The target is an ABC transporter ATP-binding protein from Peptoniphilaceae.

Target sequence: MSGGELQMVLIARALISDPSLIILDEPESGLDFKNQLKIISLIKKLSKVDNISVIINTHYPAHALEISDKCLMLMGNARHKIGKTSDIICKENMKEAFGVEVILEKIKKYEKEYEAVIPIRIVED

Starting binder: SNQLMIPVVINPDADEIEEFIKIVLDAVKKNPDISVKAAQKKVLKKSGKDYSSEIMGQLLRILRRNL

Modelled complex:
């Protein structure tokens, strides 16, 4: 069984109880692009069609931008920021929390908007 | 590590889930060893919402690993 198939089974098992809220811990970690897209698409369907609230722990800021309304970011030194995902995932916060400079771009194509988060360098002390 | 993002995907109430996360995060910062039961009590008292032991345990585990 592939890692993507295992993740889909685990999500399906969490849904057996007809929950109003589920928590997914790095569900797309270690998956290839195809299976990442499947997982992200499923999460969107659960929230938008099935009205299930989903908390996801992720290291992929582009996924957070695509699927989430609110985001918690841990900034180090017992500091955090929480709020609207598009406000939280920004160049300054990525630098503070992760020590990286990123480029944030919105790309409009195929009648849809995509958001890219491109890490370009490590920020030195 | 300090690299946690918890995106909240909510339909219908992102504000309710944000409040839940805020209360639990504050509780863990004040008492890193807070029990599931004690955390459930705090959330119920502060928000009026009752979350299952399974949900609370999962959130506590994620926050502890990353604080």
């Amino acid at each position: 069984m592939s890692g993507g198939e295992l993740q889909m089974v685990l999500i399906a098992r969490a849904l057996i109880s007809d929950p109003s809220l589920i928590i997914l811990d790095e569900p797309e970690s270690g998956l290839d692009f195809k299976n990442q897209l499947k997982i992200i698409s499923l999460i969107k369907k659960l929230s938008k069609v099935d009205n299930i609230s989903v908390i996801i722990n992720t290291h992929y800021p582009a996924h957070a931008l695509e699927i989430s309304d609110k985001c918690l970011m841990l900034m180090g030194n017992a500091r955090h920021k929480i709020g609207k995902t598009s406000d939280i995932i920004c160049k300054e916060n990525m630098k503070e929390a992760f020590g990286v400079e990123v480029i944030l771009e919105k790309i409009k194509k195929y009648e849809k908007e995509y958001e890219a988060v491109i890490p370009i360098r490590i920020v030195e002390d | 590590s300090n690299q946690l993002m918890i995106p909240v995907v909510i339909n219908p109430d992102a504000d309710e889930i944000e409040e839940f996360i805020k209360i639990v995060l504050d509780a863990v910062k004040k008492n890193p060893d807070i029990s599931v039961k004690a955390a459930q009590k705090k959330v119920l008292k502060k928000s009026g919402k009752d979350y299952s032991s399974e949900i609370m345990g999962q959130l506590l585990r994620i926050l502890r690993r990353n604080l």

Every structure and outcome here is predicted by a model, and none is an experimental measurement.

We begin with N2Y and I6V, which leave predicted binding about level, so the starting binder remains our working design. In the binder's opening loop, Y2 only brushes the target's A97 and F98. On its strand, the shorter V6 gives up packing against target I55 and L72, and its backbone hydrogen bond moves from L72 to T58.

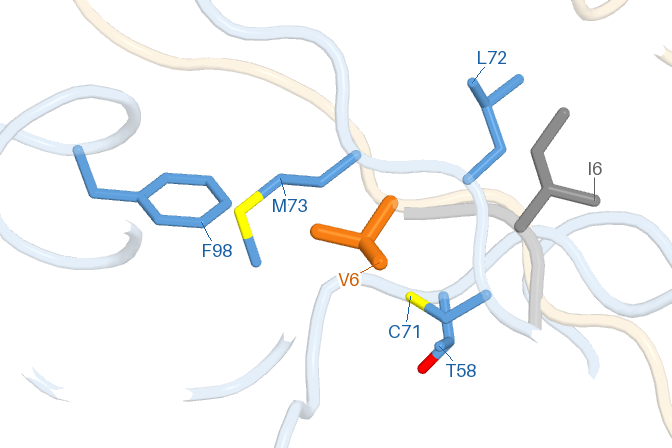
I6V near target T58, L72 and M73, with the old binder overlaid on the new pose, the old side chain gray, the new one orange and target residues blue. The close-ups each come from a single predicted structure, whose polar contacts are dashed; some don't hold up in repeat predictions, and the text doesn't count them.

Next come V8D and V9N on the strand, and the prediction hardly moves, so neither is kept. The valines pair through their backbones with target D69, K70 and V54 and pack against nearby side chains. Their polar replacements make little contact, but a new hydrogen bond from binder N11 to target S53 may help compensate.

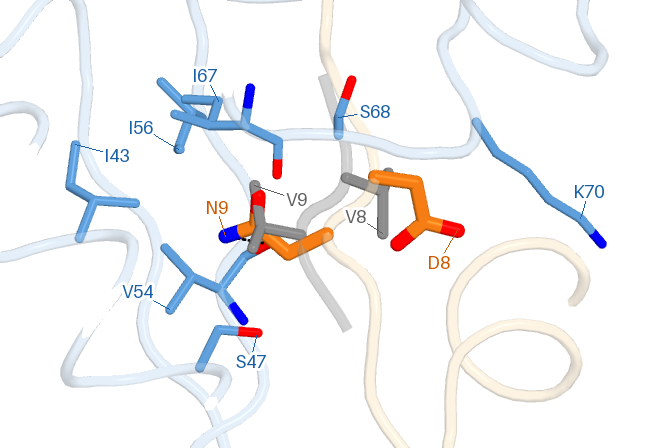
V8D and V9N, with target S47, V54, I67 and K70.

L4I, E18V and K29Y together finish roughly even in the prediction and are set aside. On the strand, I4 loses a backbone bond to target L74 but reaches M75, A97 and F98. In the first helix, V18 forfeits the salt bridge to target K70, and Y29 trades hydrogen bonds for packing against target A78. That salt bridge therefore seems dispensable in this combination.

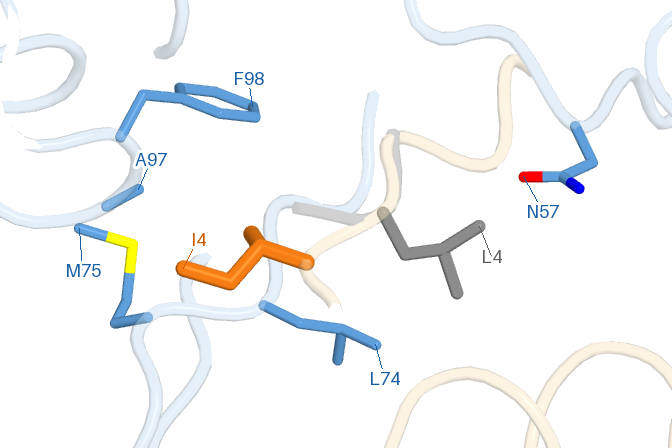
L4I beside target L74, M75, A97 and F98.

With P7R and I62Q we get a poorer predicted binder, and both are dropped. The strand's P7 sits against target I56, T58 and A64, whereas the long, charged arginine lies against N57 and L72, suggesting that the strand shifts to accommodate it. In the third helix, Q62 hydrogen-bonds to target L24 and N57 but stops packing against D25. Either substitution could be responsible.

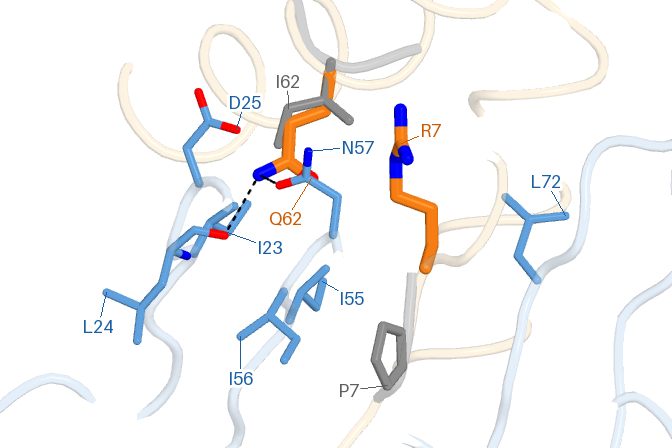
P7R and I62Q near target L24, D25, N57 and L72, with the old binder overlaid on the new pose.

With P7A and N11G, the design comes out ahead in the prediction. A7 touches the target more lightly than proline, so its contacts do not explain the gain. In the loop after the strand, N11's glancing contacts give way to a backbone hydrogen bond from G11 to target S47. Glycine's flexibility may ease this turn, though we cannot divide the credit. Both substitutions enter the working design.

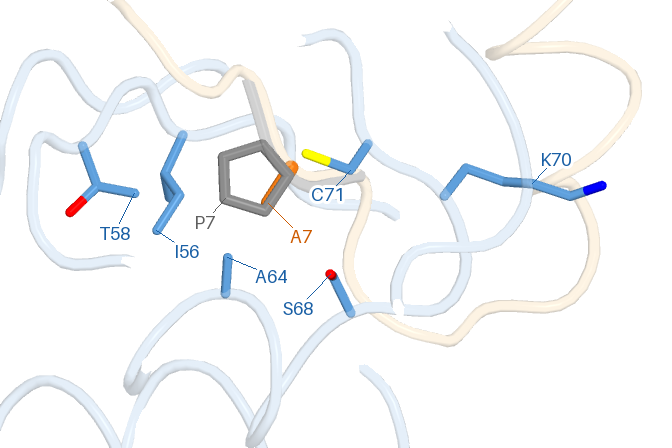
P7A among target I56, T58, A64 and C71.

On that new background, I6K and E18K are predicted to destabilize the complex, and we leave them behind. K6 leans on target L74, losing isoleucine's packing and backbone bond with L72. K18 still lies against target K70 and I82, but the salt bridge is gone. A charge on a hydrophobic patch and a lysine beside another lysine are both plausible costs.

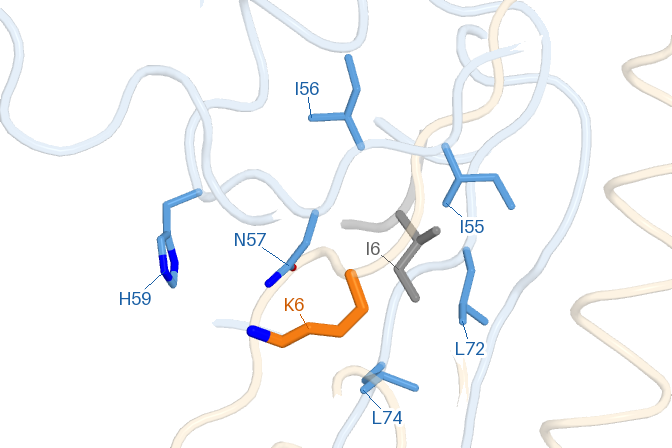
I6K with target I55, L72 and L74.

The pair I6L and D13A makes no appreciable predicted difference, and the working design stands. Leucine preserves the strand's backbone bond and packing with target L72 while also reaching I55 and N57, a comfortable hydrophobic exchange. Binder position 13, early in the first helix, only grazes target S53 with either side chain.

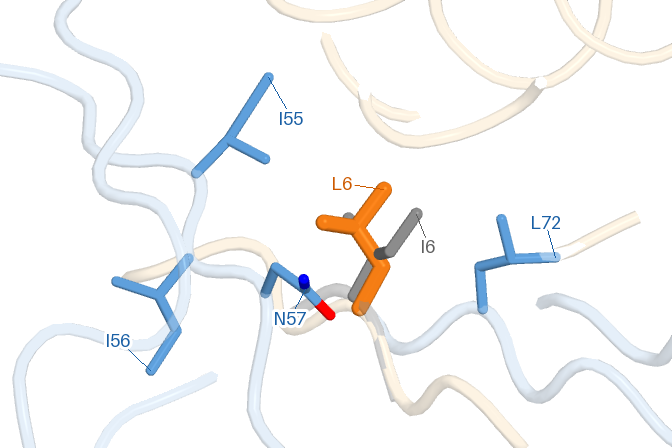
I6L against target I55, N57 and L72.

Now take G11Y and I62Y, which fall far behind in the prediction and are discarded. Y11 keeps the backbone bond to target S47, but Y62 loses isoleucine's packing against target D25 and N57. Binder I21 also loses its packing with target I55, as does binder L67 with target L74. Perhaps one or both bulky rings keep the helices from settling.

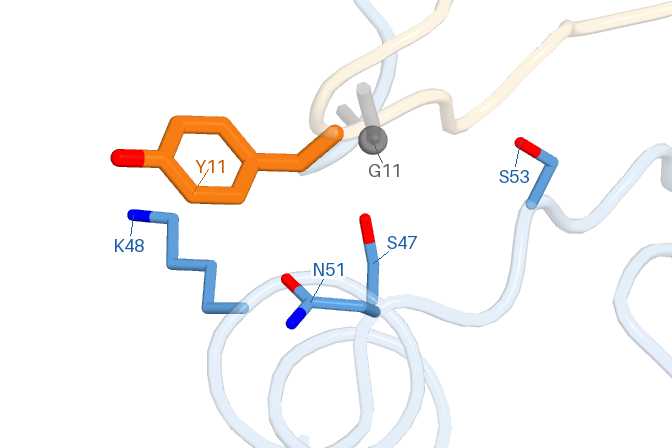
G11Y near target S47, K48, N51 and S53.

Predicted binding is essentially unchanged by N2D, I6V and L67M, so none carries forward. Binder position 2 still has no lasting contact. This time V6 retains both the backbone bond and the packing with target L72, so a smaller hydrophobic residue appears sufficient. At the binder's tail, M67 rests more lightly on target L74 than leucine does.

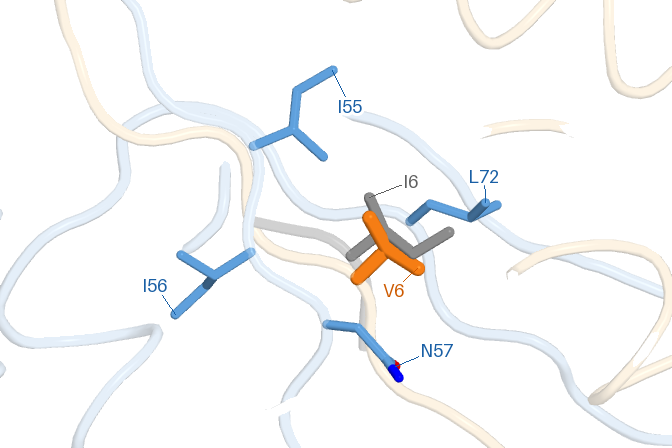
I6V beside target I55, I56 and L72.

Combining V8D, E18N and R65M gives a much poorer predicted binder, which is not kept. D8 gains backbone bonds to target S68 and K70, where the working design's valine makes only slight contact. However, two salt bridges disappear: binder E18 to target K70, and the third helix's R65 to target D25. Since V8D and the loss of the E18 bridge are each tolerated in earlier combinations, R65M is a reasonable suspect, though it is never tested alone.

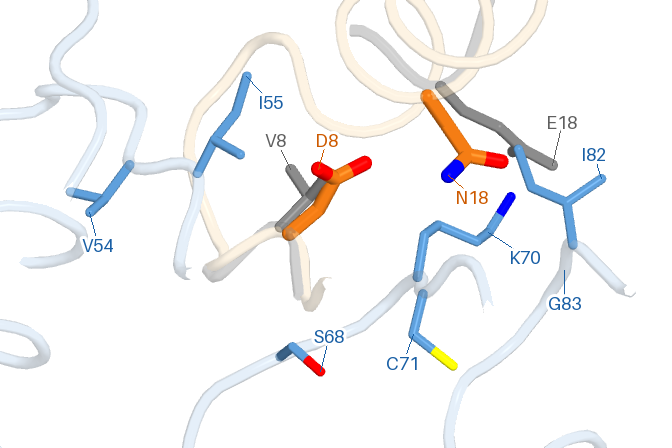
V8D and E18N, with target S68, K70 and I82.

D13N with L67F leaves the prediction about where it is, and the working design stays. N13 skims target S53 just as aspartate does. The tail's new aromatic ring settles against target A78 instead of L74, while binder N66 takes over the L74 contact. This end of the binder seems adaptable.

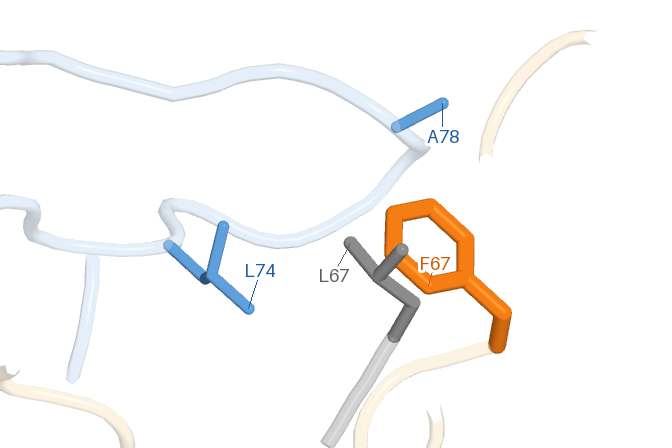
L67F with target L74 and A78.

The step combining V8R, P12I and D15N comes out behind in the prediction and is dropped. R8 makes more contact than valine, hydrogen-bonding with target S47, V54 and I67. Yet the loop loses P12's packing against target N51, and on the first helix, D15's salt bridge to target K70 becomes a hydrogen bond from neutral N15. Losing proline's rigidity or that charge pairing may outweigh the arginine's gains.

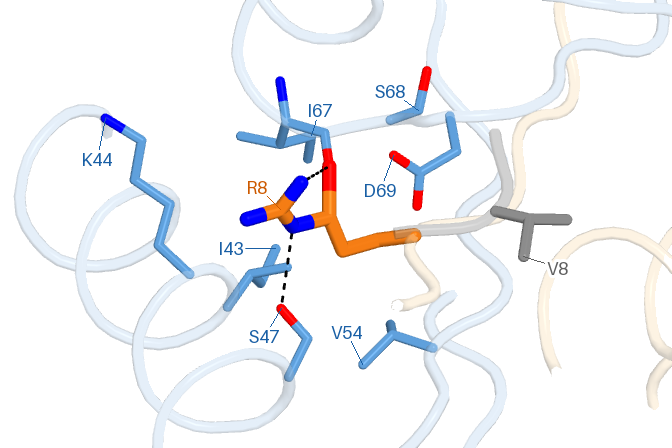
V8R among target S47, V54 and I67.

Q3L, G11L and L25M are predicted to destabilize the complex greatly, so the working design holds. Two loop backbone bonds vanish, from binder position 3 to target H59 and from position 11 to target S47. In the first helix, M25 keeps touching target H80 but shifts from L72 to L74. A large residue at position 11 again accompanies a large setback, which hints that this turn dislikes bulk, although other substitutions are present both times.

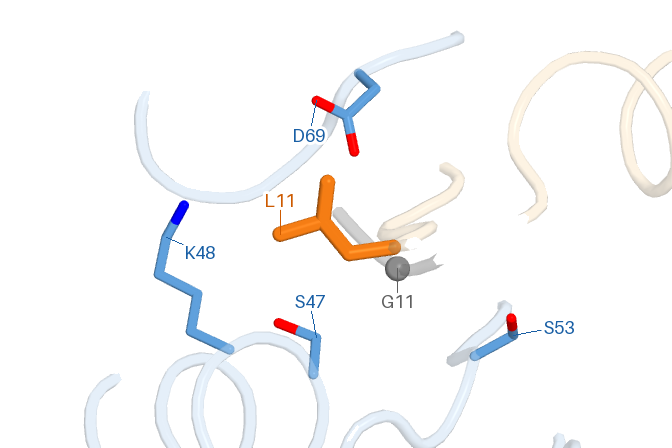
G11L near target S47, S53 and D69.

For Q3S and V8Y, the predicted result is close to a tie, and neither is adopted. S3 loses the backbone bond to target H59. Y8 goes well beyond valine's light touch, pairing with the backbone of target I56 and packing against T58, A64 and their neighbors. Binder Q58 meanwhile loses its hydrogen bond to target I23, so gains and losses may cancel.

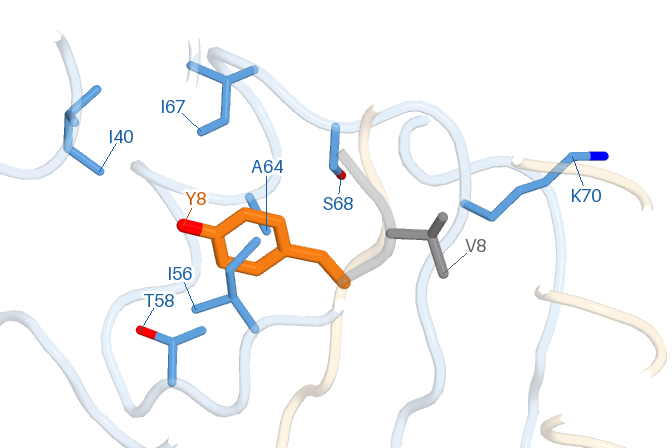
V8Y with target I56, T58, A64 and I67.

Two arginines, V8R and E18R, put the design far behind in the prediction and are not retained. R8 makes a backbone bond to target K70, but R18 brings positive charge close to that lysine in place of a salt bridge. Binder I21 and K22 also lose their packing against target I82. Because valine is tolerated at position 18 while both positive residues accompany setbacks, repulsion seems a likelier cause than the missing bridge alone.

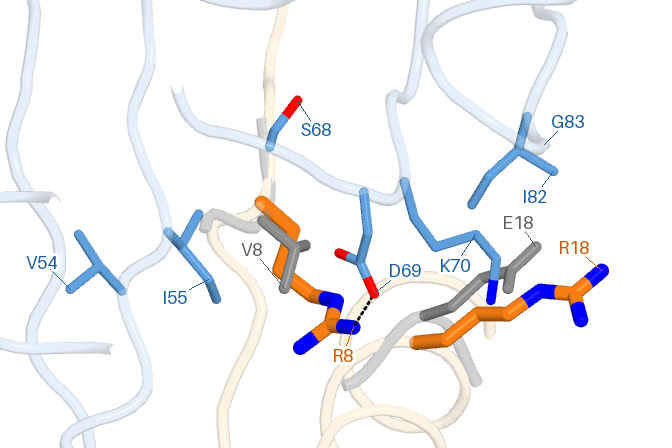
V8R and E18R near target D69, K70 and I82.

A much poorer predicted binder results from V8T, L25E and L59A, and all three are dropped. T8 gains a backbone bond to target I56, and binder position 59 stays at the fringe of target I23. E25 hydrogen-bonds to target H80 but abandons leucine's packing against L72. Methionine loses that same contact, so leucine's hydrophobic fit may matter here. Shortening L59 could also loosen the binder's own fold.

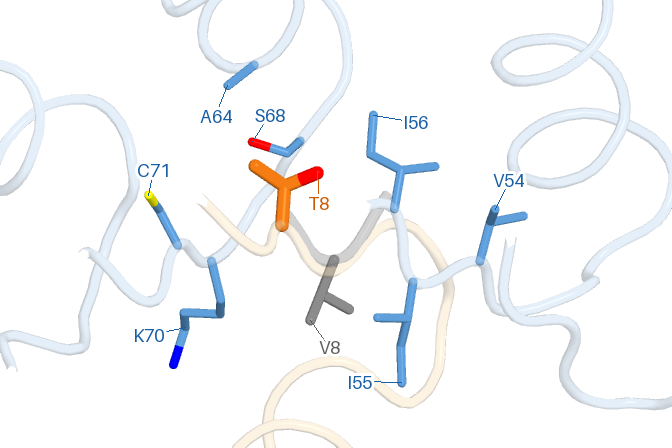
V8T beside target I56, A64, S68 and C71.

Trimming two binder side chains, with I55G and L67A, is predicted to destabilize the complex, so both originals stay. The binder's I55, in the third helix, covers target L21 and I23, whereas glycine scarcely reaches I23. A67 likewise retains only a trace of contact with target L74. Lost hydrophobic packing is a likely cost, and glycine may weaken the helix too.

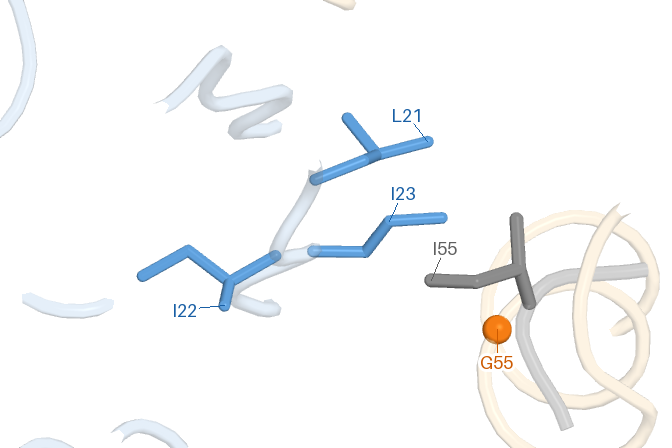
Binder I55G opposite target L21, I22 and I23.

Q3P, I10G and K22E are predicted to stabilize the complex, and they join the working design. P3 exchanges a backbone bond to target H59 for packing against the aromatic F98. Where binder I10 makes only faint contacts, G10 forms backbone bonds to target S53 and D69, perhaps because glycine lets the loop bend closer. On the first helix, E22 keeps lysine's packing against target I82 and adds a hydrogen bond to H80. Any of the three could contribute.

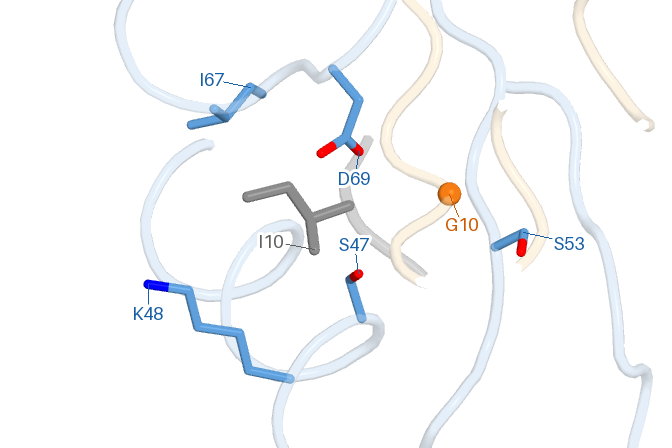
I10G with target S47, S53 and D69.

The best design overall thus carries Q3P, P7A, I10G, N11G and K22E. It is a far better predicted binder than the start, with a confidently modelled interface.

Final sequence: SNPLMIAVVGGPDADEIEEFIEIVLDAVKKNPDISVKAAQKKVLKKSGKDYSSEIMGQLLRILRRNL

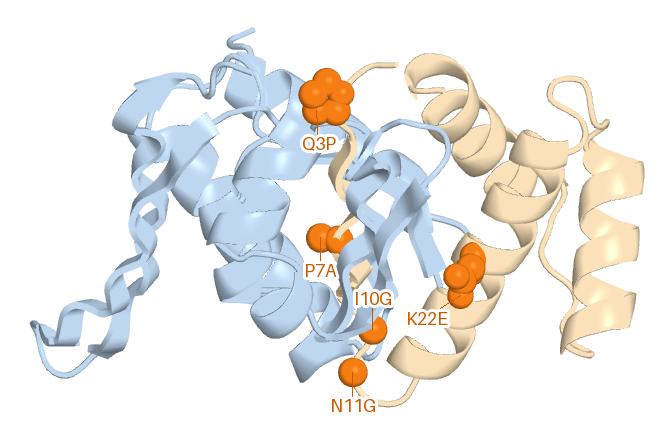
The whole final complex, with the target pale blue, the binder pale orange and side chains that differ from the start as orange spheres.

So what does this target want? The predictions favor a binder strand, positions 4 to 9, whose backbone pairs with target V54, I56 and T58 on one side and D69, K70, L72 and L74 on the other. Hydrophobic side chains suit it, with isoleucine, leucine or valine at 6 and a small alanine at 7, while extra contacts at 8 bring no evident reward. The favored design has proline at 3 before the strand and glycines at 10 and 11 after it.

On the helices, the predictions favor hydrophobic packing: binder I21 and L25 around target L72, binder I55 against target L21 and I23, and binder I62 against target D25 and N57. Complementary polar groups surround these, with binder D15 and E18 facing target K70, binder E22 facing target H80, and binder R61 and R65 facing target D25.

Because the substitutions come in groups, advice on any single position is an inference. With that caution, the predictions favor avoiding positive charge at binder positions 6, 7 and 18, avoiding bulk at 11, and keeping the aliphatic side chains at 25, 55 and 62.